# Tuning a nanobody against a Blumeria BRCT domain-containing protein

Acidic side chains are costly to cover: they give up water and need hydrogen bonds or positive charges in return. This site on a BRCT domain-containing protein from Blumeria sets several of them among nonpolar groups, along a helix and a strand, so a binder must accommodate both kinds of chemistry.

Target sequence, possibly one domain of the protein: MSVYIDNDETDKLQADGWRLLMIGVKQEGDIEQNTAKAKKFVEQAGGRVARDVSAIKGFYALFPPNKPDADHVSLFCESAGDVLEFAEEDSVVHTQQ

Starting nanobody (VHH): QVQLQESGGGLVQPGGSLRLSCAASGLIFSIMQMGWFRQAPGKEREFVAMISKLGRRTDYADSVKGRFTISRDNGKNTVYLQMDSLKPEDTAVYYCAASRTWYKRARSPSQYDSWGQGTQVTVSS

In silico complex, binder last:
Amino acid sequence: MSVYIDNDETDKLQADGWRLLMIGVKQEGDIEQNTAKAKKFVEQAGGRVARDVSAIKGFYALFPPNKPDADHVSLFCESAGDVLEFAEEDSVVHTQQ
Amino acid sequence: QVQLQESGGGLVQPGGSLRLSCAASGLIFSIMQMGWFRQAPGKEREFVAMISKLGRRTDYADSVKGRFTISRDNGKNTVYLQMDSLKPEDTAVYYCAASRTWYKRARSPSQYDSWGQGTQVTVSS
Repeated sequence: MSVYIDNDETDKLQADGWRLLMIGVKQEGDIEQNTAKAKKFVEQAGGRVARDVSAIKGFYALFPPNKPDADHVSLFCESAGDVLEFAEEDSVVHTQQ
Repeated sequence: QVQLQESGGGLVQPGGSLRLSCAASGLIFSIMQMGWFRQAPGKEREFVAMISKLGRRTDYADSVKGRFTISRDNGKNTVYLQMDSLKPEDTAVYYCAASRTWYKRARSPSQYDSWGQGTQVTVSS
């Protein structure tokens, strides 16, 4: 992994209920363009692009917490699907234990 | 801690129809995709259909395309499989599954984190 993720900022947003996703970008065609499109979809879904992650050919992004009328993560995934390979929540939640 | 419960299985004649339901409960906010798989005796569990959480994306196995329709009711956390033009080859236990990861192609059982207990569908004269 050639890109370092700022853990302090990520922890603060996650503590505020933001959801961290690890997003794999489609590796066919113009990868740079697919990445730029995916990042634009993050912003359109109300999220924030964090850092690139070369090991997964993708990036991290943070999305606001779900509300009864807003599922930002699902909106992103289903809108951006043509340029994604996967989107996995990389959440270290405060467990009950 | 997603719990899935299938219903709607039964015995039907060839050419008939059935509608399966899968009700999800528990930590459902984490679900990204839901699907149907089936397993006939002596065979491996195979992909049937998938629908994304908001319903904007679907996928079907070639063997059921045009005959089966996956849908969901967002208000009930329930996914449906409408099965038309049933054939004896469709006889199987049908399983509902859910994934916490969104995949572009979610056809492998290993991509799904939660599974229902299954409902039997038998297509016979």

All structures and binding effects described here are computed, not measured. Numbering runs sequentially along each chain and follows no antibody convention. Every mutation is in the binder, in one of its CDR loops, and each mutant is compared with the baseline, the best design so far.

## Tyrosine 103 to leucine

Q: What happens when CDR3 tyrosine 103 changes to leucine?

A: Predicted binding is reduced. Tyr103 only grazes the target's Glu85 and Phe86, whereas leucine rests against Phe86. That closer contact does not explain the loss; perhaps the ring helps shape the loop.

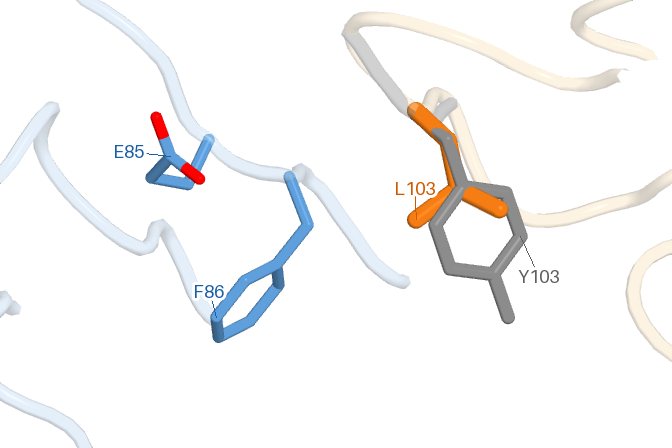
Tyrosine 103 to leucine near Glu85 and Phe86, with the old side chain gray, the new one orange and target residues blue. Throughout, dashed lines are the polar contacts of just the one model drawn; some don't hold up in repeat predictions, and the text doesn't count them.

## Serine 52 to leucine, lysine 104 to serine

Q: How does changing CDR2 serine 52 to leucine and CDR3 lysine 104 to serine fare?

A: The pair is a poorer predicted binder. Leu52 still touches the target's helical Glu78 but cannot hydrogen-bond to it as serine does, and binder Arg57 loses that glutamate too. Ser104 removes a positive charge near target Lys26 and adds a hydrogen bond to the Glu85 backbone. Neither mutation can be blamed separately.

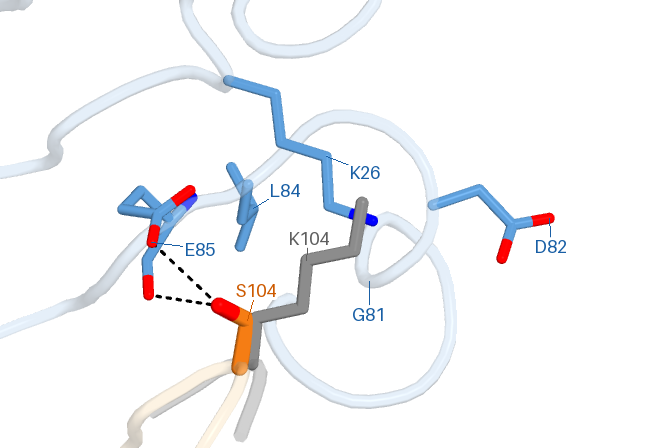
Lysine 104 to serine, with target Lys26, Leu84 and Glu85.

## Leucine 54 to isoleucine

Q: Does it matter if CDR2 leucine 54 changes to isoleucine?

A: Yes, the mutant is predicted to bind worse. Both isomers lie against the target's Ser74, Leu75 and Glu78, but the backbone hydrogen bonds from binder positions 53, 54 and 56 to Glu78 disappear. Branching next to the backbone probably disturbs the loop around that carboxylate.

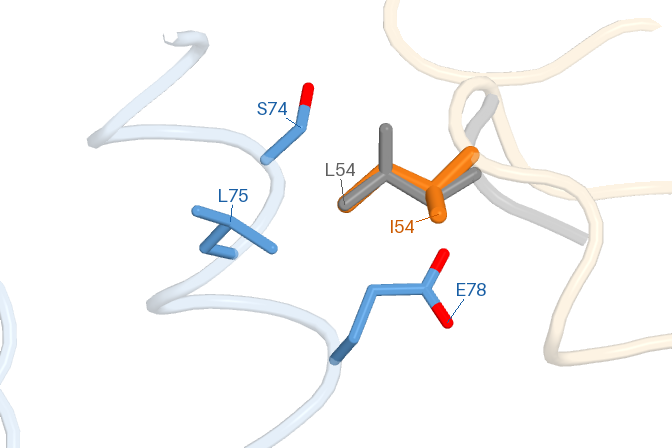
Leucine 54 to isoleucine, beside target Ser74, Leu75 and Glu78.

## Isoleucine 31 to tyrosine

Q: What follows from changing CDR1 isoleucine 31 to tyrosine?

A: It is strongly disfavored by the calculation, which finds no reliable placement for the binder. Ile31 only brushes target Ser74, so lost contact explains little. The larger ring may crowd the interface or reshape CDR1.

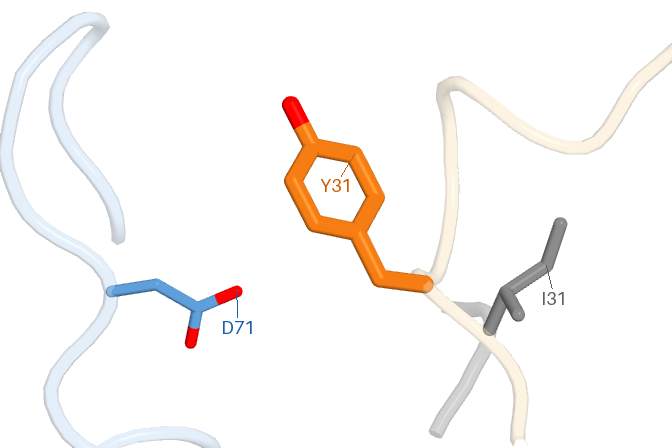
Isoleucine 31 to tyrosine, with target Asp71.

## Threonine 101 to valine

Q: What is the effect of changing CDR3 threonine 101 to valine?

A: Predicted binding is essentially unchanged, and the baseline stays. These similarly shaped side chains both lean on Glu88 in the target's strand, suggesting that threonine's hydroxyl contributes little.

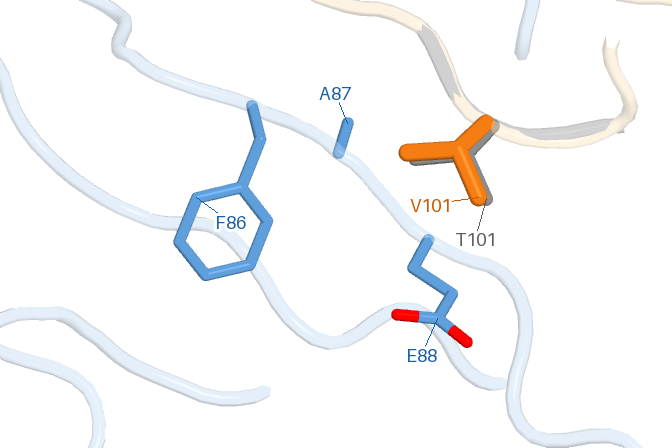
Threonine 101 to valine, near target Phe86, Ala87 and Glu88.

## Lysine 53 to asparagine

Q: How does CDR2 respond to changing lysine 53 to asparagine?

A: Predicted affinity is far lower. Lys53 forms a salt bridge with the target's Asp71 while its backbone hydrogen-bonds to Glu78. The mutant yields no trustworthy complex, plausibly because short, neutral asparagine cannot replace the ion pair.

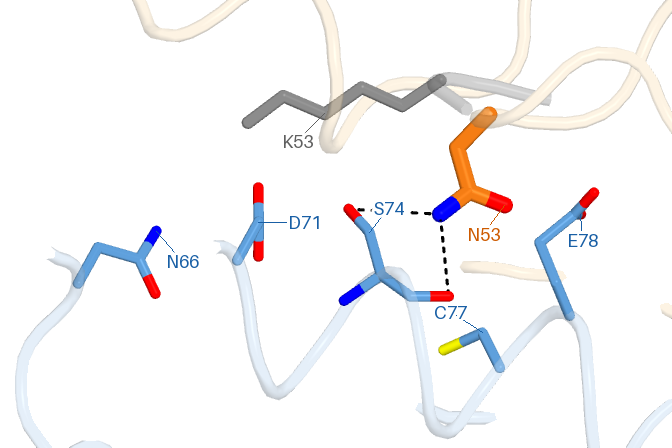
Lysine 53 to asparagine, with target Asp71, Ser74 and Glu78.

## Lysine 53 to aspartate

Q: What about changing lysine 53 to aspartate?

A: This mutant is a much poorer predicted binder, with no dependable binding geometry. Aspartate cannot make lysine's salt bridge and would bring negative charge toward the target's Asp71 and Glu78, where repulsion is likely.

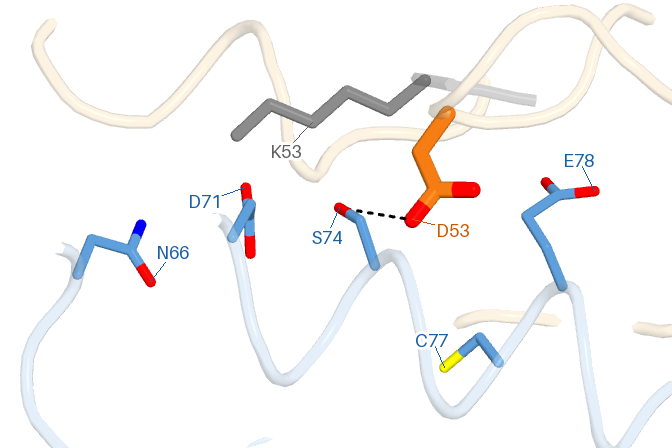
Lysine 53 to aspartate, with target Asp71, Ser74 and Glu78.

## Serine 52 to glycine

Q: What comes of changing CDR2 serine 52 to glycine?

A: Predicted binding is sharply reduced. Glycine loses serine's hydrogen bond to target Glu78 and scarcely reaches it, while binder Arg57 lets go of Glu78 and Gly81. Binder Met32 gains contact with the helix at Ser74 and Cys77, evidently too little to compensate. The hydroxyl seems to both satisfy the carboxylate and organize the loop.

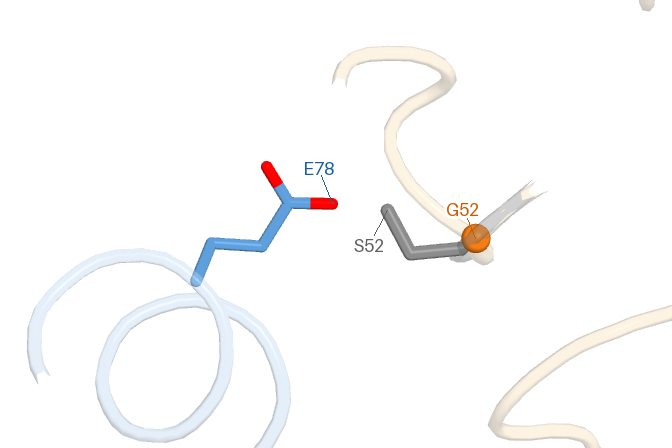
Serine 52 to glycine, beside target Glu78.

## Tryptophan 102 to methionine

Q: How does changing CDR3 tryptophan 102 to methionine turn out?

A: It is predicted to bind much worse. Trp102 covers the target's Cys77, Gly81, Leu84 and Phe86, between helix and strand. Methionine keeps Cys77, Leu84 and the backbone hydrogen bond to Ala87, but loses Gly81 and Phe86. The whole binder shifts, and CDR2 gives up contacts with target Leu75, Glu78 and Ser79. A flexible chain may brace this spot less well than a flat ring.

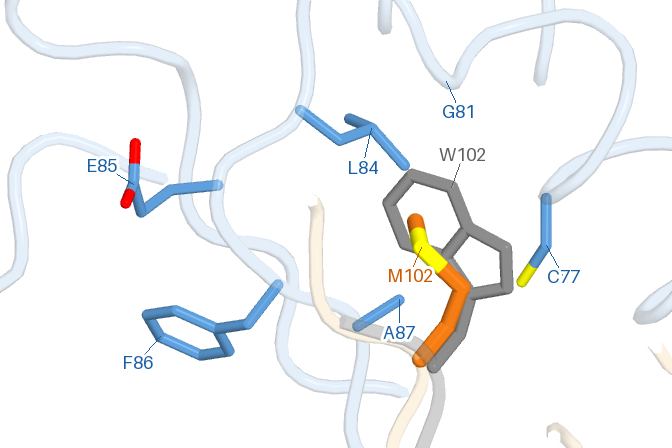
Tryptophan 102 to methionine, among target Cys77, Gly81, Leu84 and Phe86.

## Lysine 53 to tryptophan

Q: What results from changing CDR2 lysine 53 to tryptophan?

A: The calculation strongly disfavors it and cannot place the binder with confidence. The bulky ring offers no charge to target Asp71. Since asparagine and aspartate fare similarly, the missing positive charge is the simplest shared explanation.

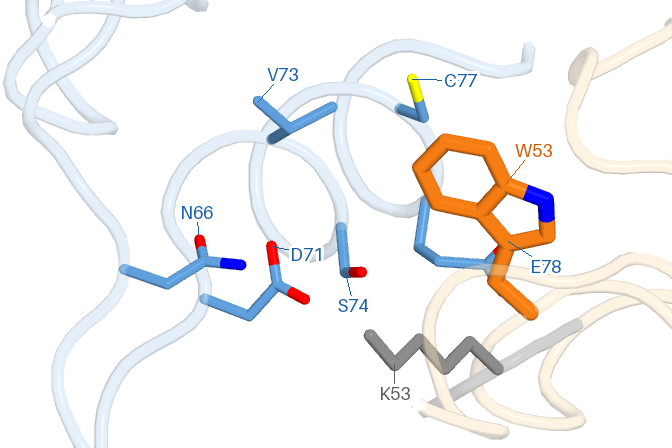
Lysine 53 to tryptophan, with target Asp71, Val73, Ser74 and Glu78.

## Leucine 54 to glutamine

Q: What does changing CDR2 leucine 54 to glutamine do?

A: Predicted affinity is much lower, and no convincing complex emerges. Leucine's hydrocarbon lies along the target's Ser74, Leu75 and Glu78, where a polar amide may be harder to bury. Together with the isoleucine result, this suggests that both nonpolar character and shape matter.

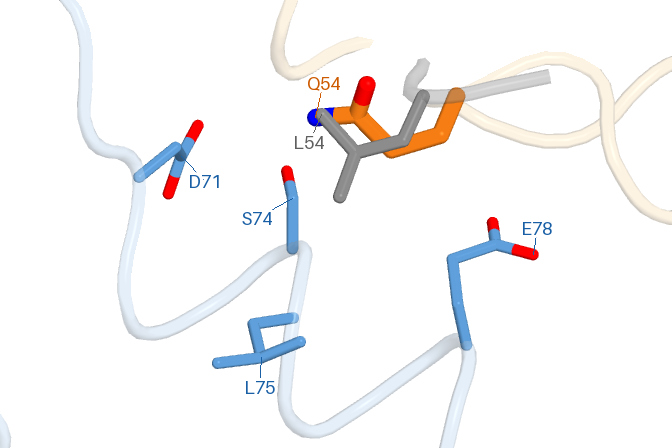
Leucine 54 to glutamine, beside target Ser74, Leu75 and Glu78.

## Methionine 32 to leucine, threonine 101 to valine

Q: What if CDR1 methionine 32 changes to leucine while CDR3 threonine 101 changes to valine?

A: Predicted binding is improved, and both mutations enter the baseline. Position 32 still meets the target's Val73, and position 101 still meets Glu88. Val101 alone makes little difference, which points to Leu32, by itself or in combination. The unchanged contacts do not show why, though less flexible leucine may settle against Val73 more readily.

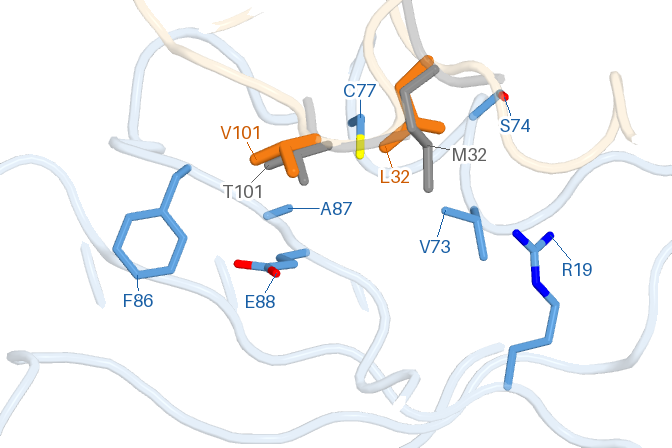
Methionine 32 to leucine and threonine 101 to valine, with target Val73 and Glu88.

## Serine 52 to glutamate, leucine 54 to isoleucine

Q: Within CDR2, how does changing serine 52 to glutamate and leucine 54 to isoleucine fare?

A: The pair is a far poorer predicted binder. Glu52 replaces a hydrogen bond to target Glu78 with a neighboring negative charge. Ile54 loses target Leu75, and binder Arg56 detaches from Glu78 and Ser79. Isoleucine alone reduces predicted binding in the starting design, so charge repulsion probably compounds that cost.

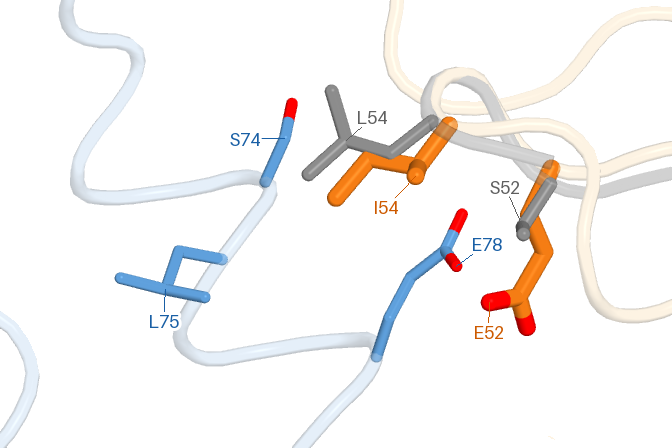
Serine 52 to glutamate and leucine 54 to isoleucine, near target Ser74, Leu75 and Glu78.

## Serine 52 to phenylalanine

Q: What happens on changing serine 52 to phenylalanine?

A: Predicted binding is greatly reduced, and the binder's position becomes uncertain. The ring cannot donate serine's hydrogen bond to target Glu78 and probably crowds the loop. Every replacement tried here, large or small, lacks that hydroxyl.

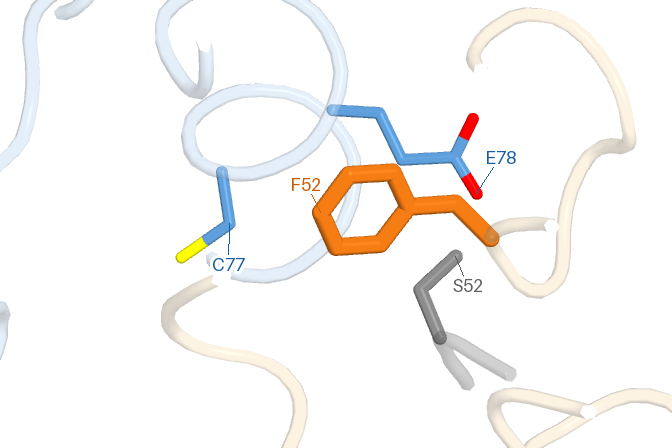
Serine 52 to phenylalanine, beside target Cys77 and Glu78.

## Lysine 104 to arginine

Q: What is the outcome of changing CDR3 lysine 104 to arginine?

A: The mutant is a better predicted binder and becomes the baseline. In the preceding baseline, Lys104 forms a salt bridge with target Glu28 and backbone hydrogen bonding with Glu85. Arginine keeps both, adds a salt bridge to Glu85, and lies against Lys26 and Leu84. Its broad guanidinium group can span neighboring carboxylates. That apparently outweighs the continued nearness of positive Lys26 and the loss of binder Arg56's hydrogen bond to target Ser79.

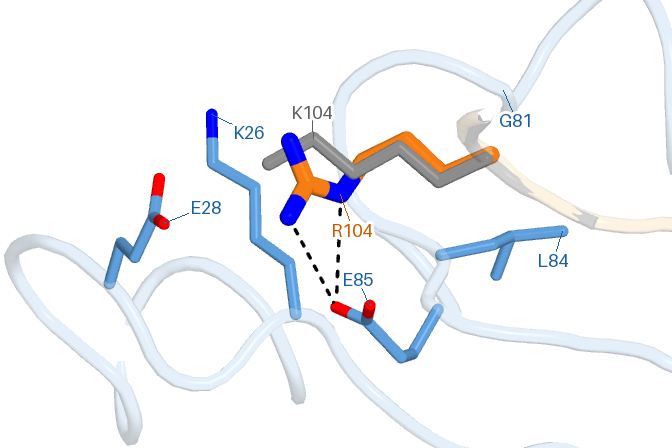
Lysine 104 to arginine, with target Lys26, Glu28, Leu84 and Glu85.

## Tryptophan 102 to phenylalanine

Q: How about changing CDR3 tryptophan 102 to phenylalanine?

A: Predicted affinity is higher, so Phe102 joins the baseline. It keeps the target's Cys77, Gly81 and Leu84 and the backbone hydrogen bond to Ala87, while shedding tryptophan's other contact with Ala87 and with Glu78. Binder Tyr103 now meets target Phe86 and binder Arg104 reaches Asp82, although binder Arg57 loses its hydrogen bond to the Glu78 backbone. The smaller ring may let CDR3 seat more closely while retaining the flat face that methionine lacks.

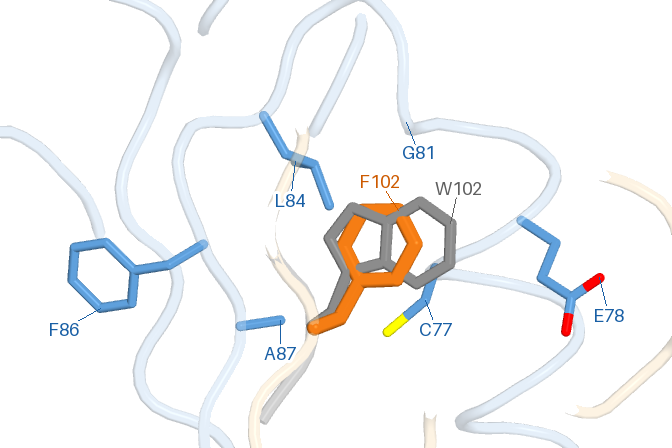
Tryptophan 102 to phenylalanine, among target Cys77, Gly81, Leu84 and Ala87.

## Arginine 105 to lysine

Q: What difference does changing CDR3 arginine 105 to lysine make?

A: Predicted binding is about the same, and Arg105 stays. Arginine forms a salt bridge with target Glu28, whereas lysine makes no lasting contact. The bridge may be dispensable because binder Arg104 already pairs with that glutamate.

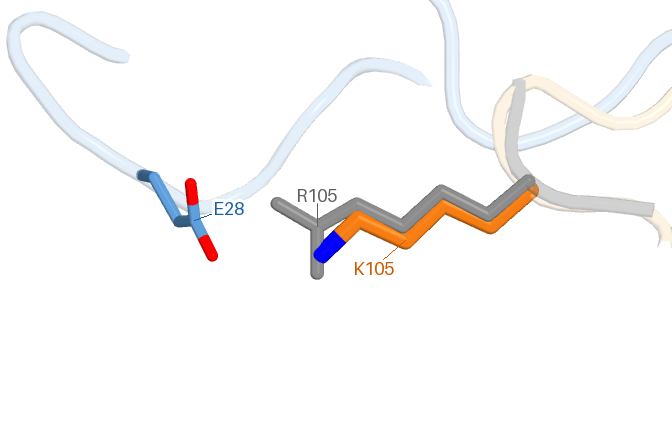
Arginine 105 to lysine, with target Glu28.

## Arginine 57 to proline

Q: What follows when CDR2 arginine 57 changes to proline?

A: The mutant is predicted to bind far worse. Arg57 stretches over the target's Glu78 and Gly81 to a salt bridge with Asp82; proline only skims Glu78. Binder Ser52 and Gly55 also lose their hydrogen bonds to Glu78, and binder Arg104 loses contact with Asp82. Proline probably both removes a useful charge and distorts the loop.

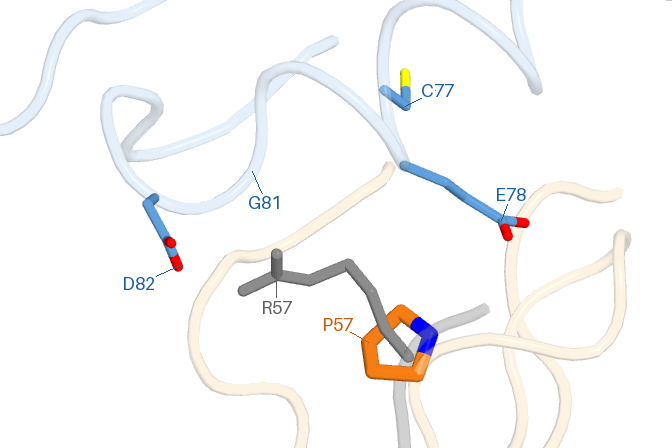
Arginine 57 to proline, with target Glu78, Gly81 and Asp82.

## The resulting design

The best design carries methionine 32 to leucine, threonine 101 to valine, tryptophan 102 to phenylalanine and lysine 104 to arginine. It is predicted to bind far better than the starting nanobody, with a confidently modelled interface.

Final sequence: QVQLQESGGGLVQPGGSLRLSCAASGLIFSILQMGWFRQAPGKEREFVAMISKLGRRTDYADSVKGRFTISRDNGKNTVYLQMDSLKPEDTAVYYCAASRVFYRRARSPSQYDSWGQGTQVTVSS

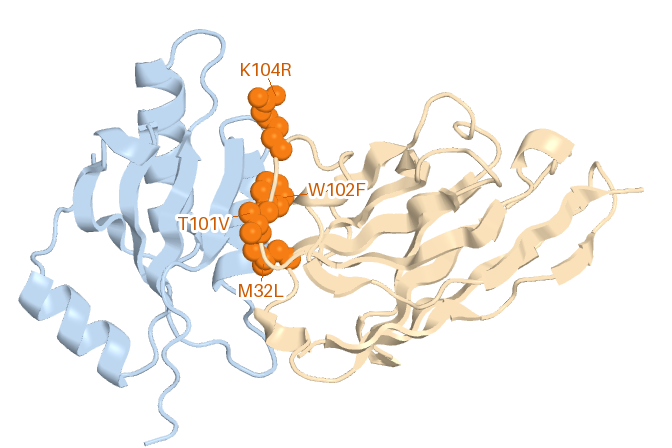
The whole final complex, with the target pale blue, the binder pale orange and side chains that differ from the start as orange spheres.

## What this target wants

At the helix, the predictions favor a CDR2 that surrounds target Glu78 with hydrogen bonds, from the small hydroxyl of Ser52 and the backbone of binder residues 53 to 56. Binder Lys53 and Arg57 supply positive charges for target Asp71 and Asp82. Leucine suits both binder position 54, against target Leu75, and position 32, against Val73.

Toward the strand, they favor a compact aromatic ring at binder position 102, over target Cys77, Gly81 and Leu84, and arginine at 104 to pair with Glu28 and Glu85. Both positions also hydrogen-bond to the strand's backbone. Binder position 103 prefers tyrosine to leucine, while 101 accepts threonine or valine and 105 accepts arginine or lysine.

The predictions argue against acids at binder positions 52 and 53, large rings at 31, 52 and 53, methionine at 102, and any loss of the Ser52 hydroxyl or Lys53 charge. Also avoid glutamine or isoleucine at 54 and proline at 57, since even a modest change to CDR2 can undo its modelled hold on Glu78.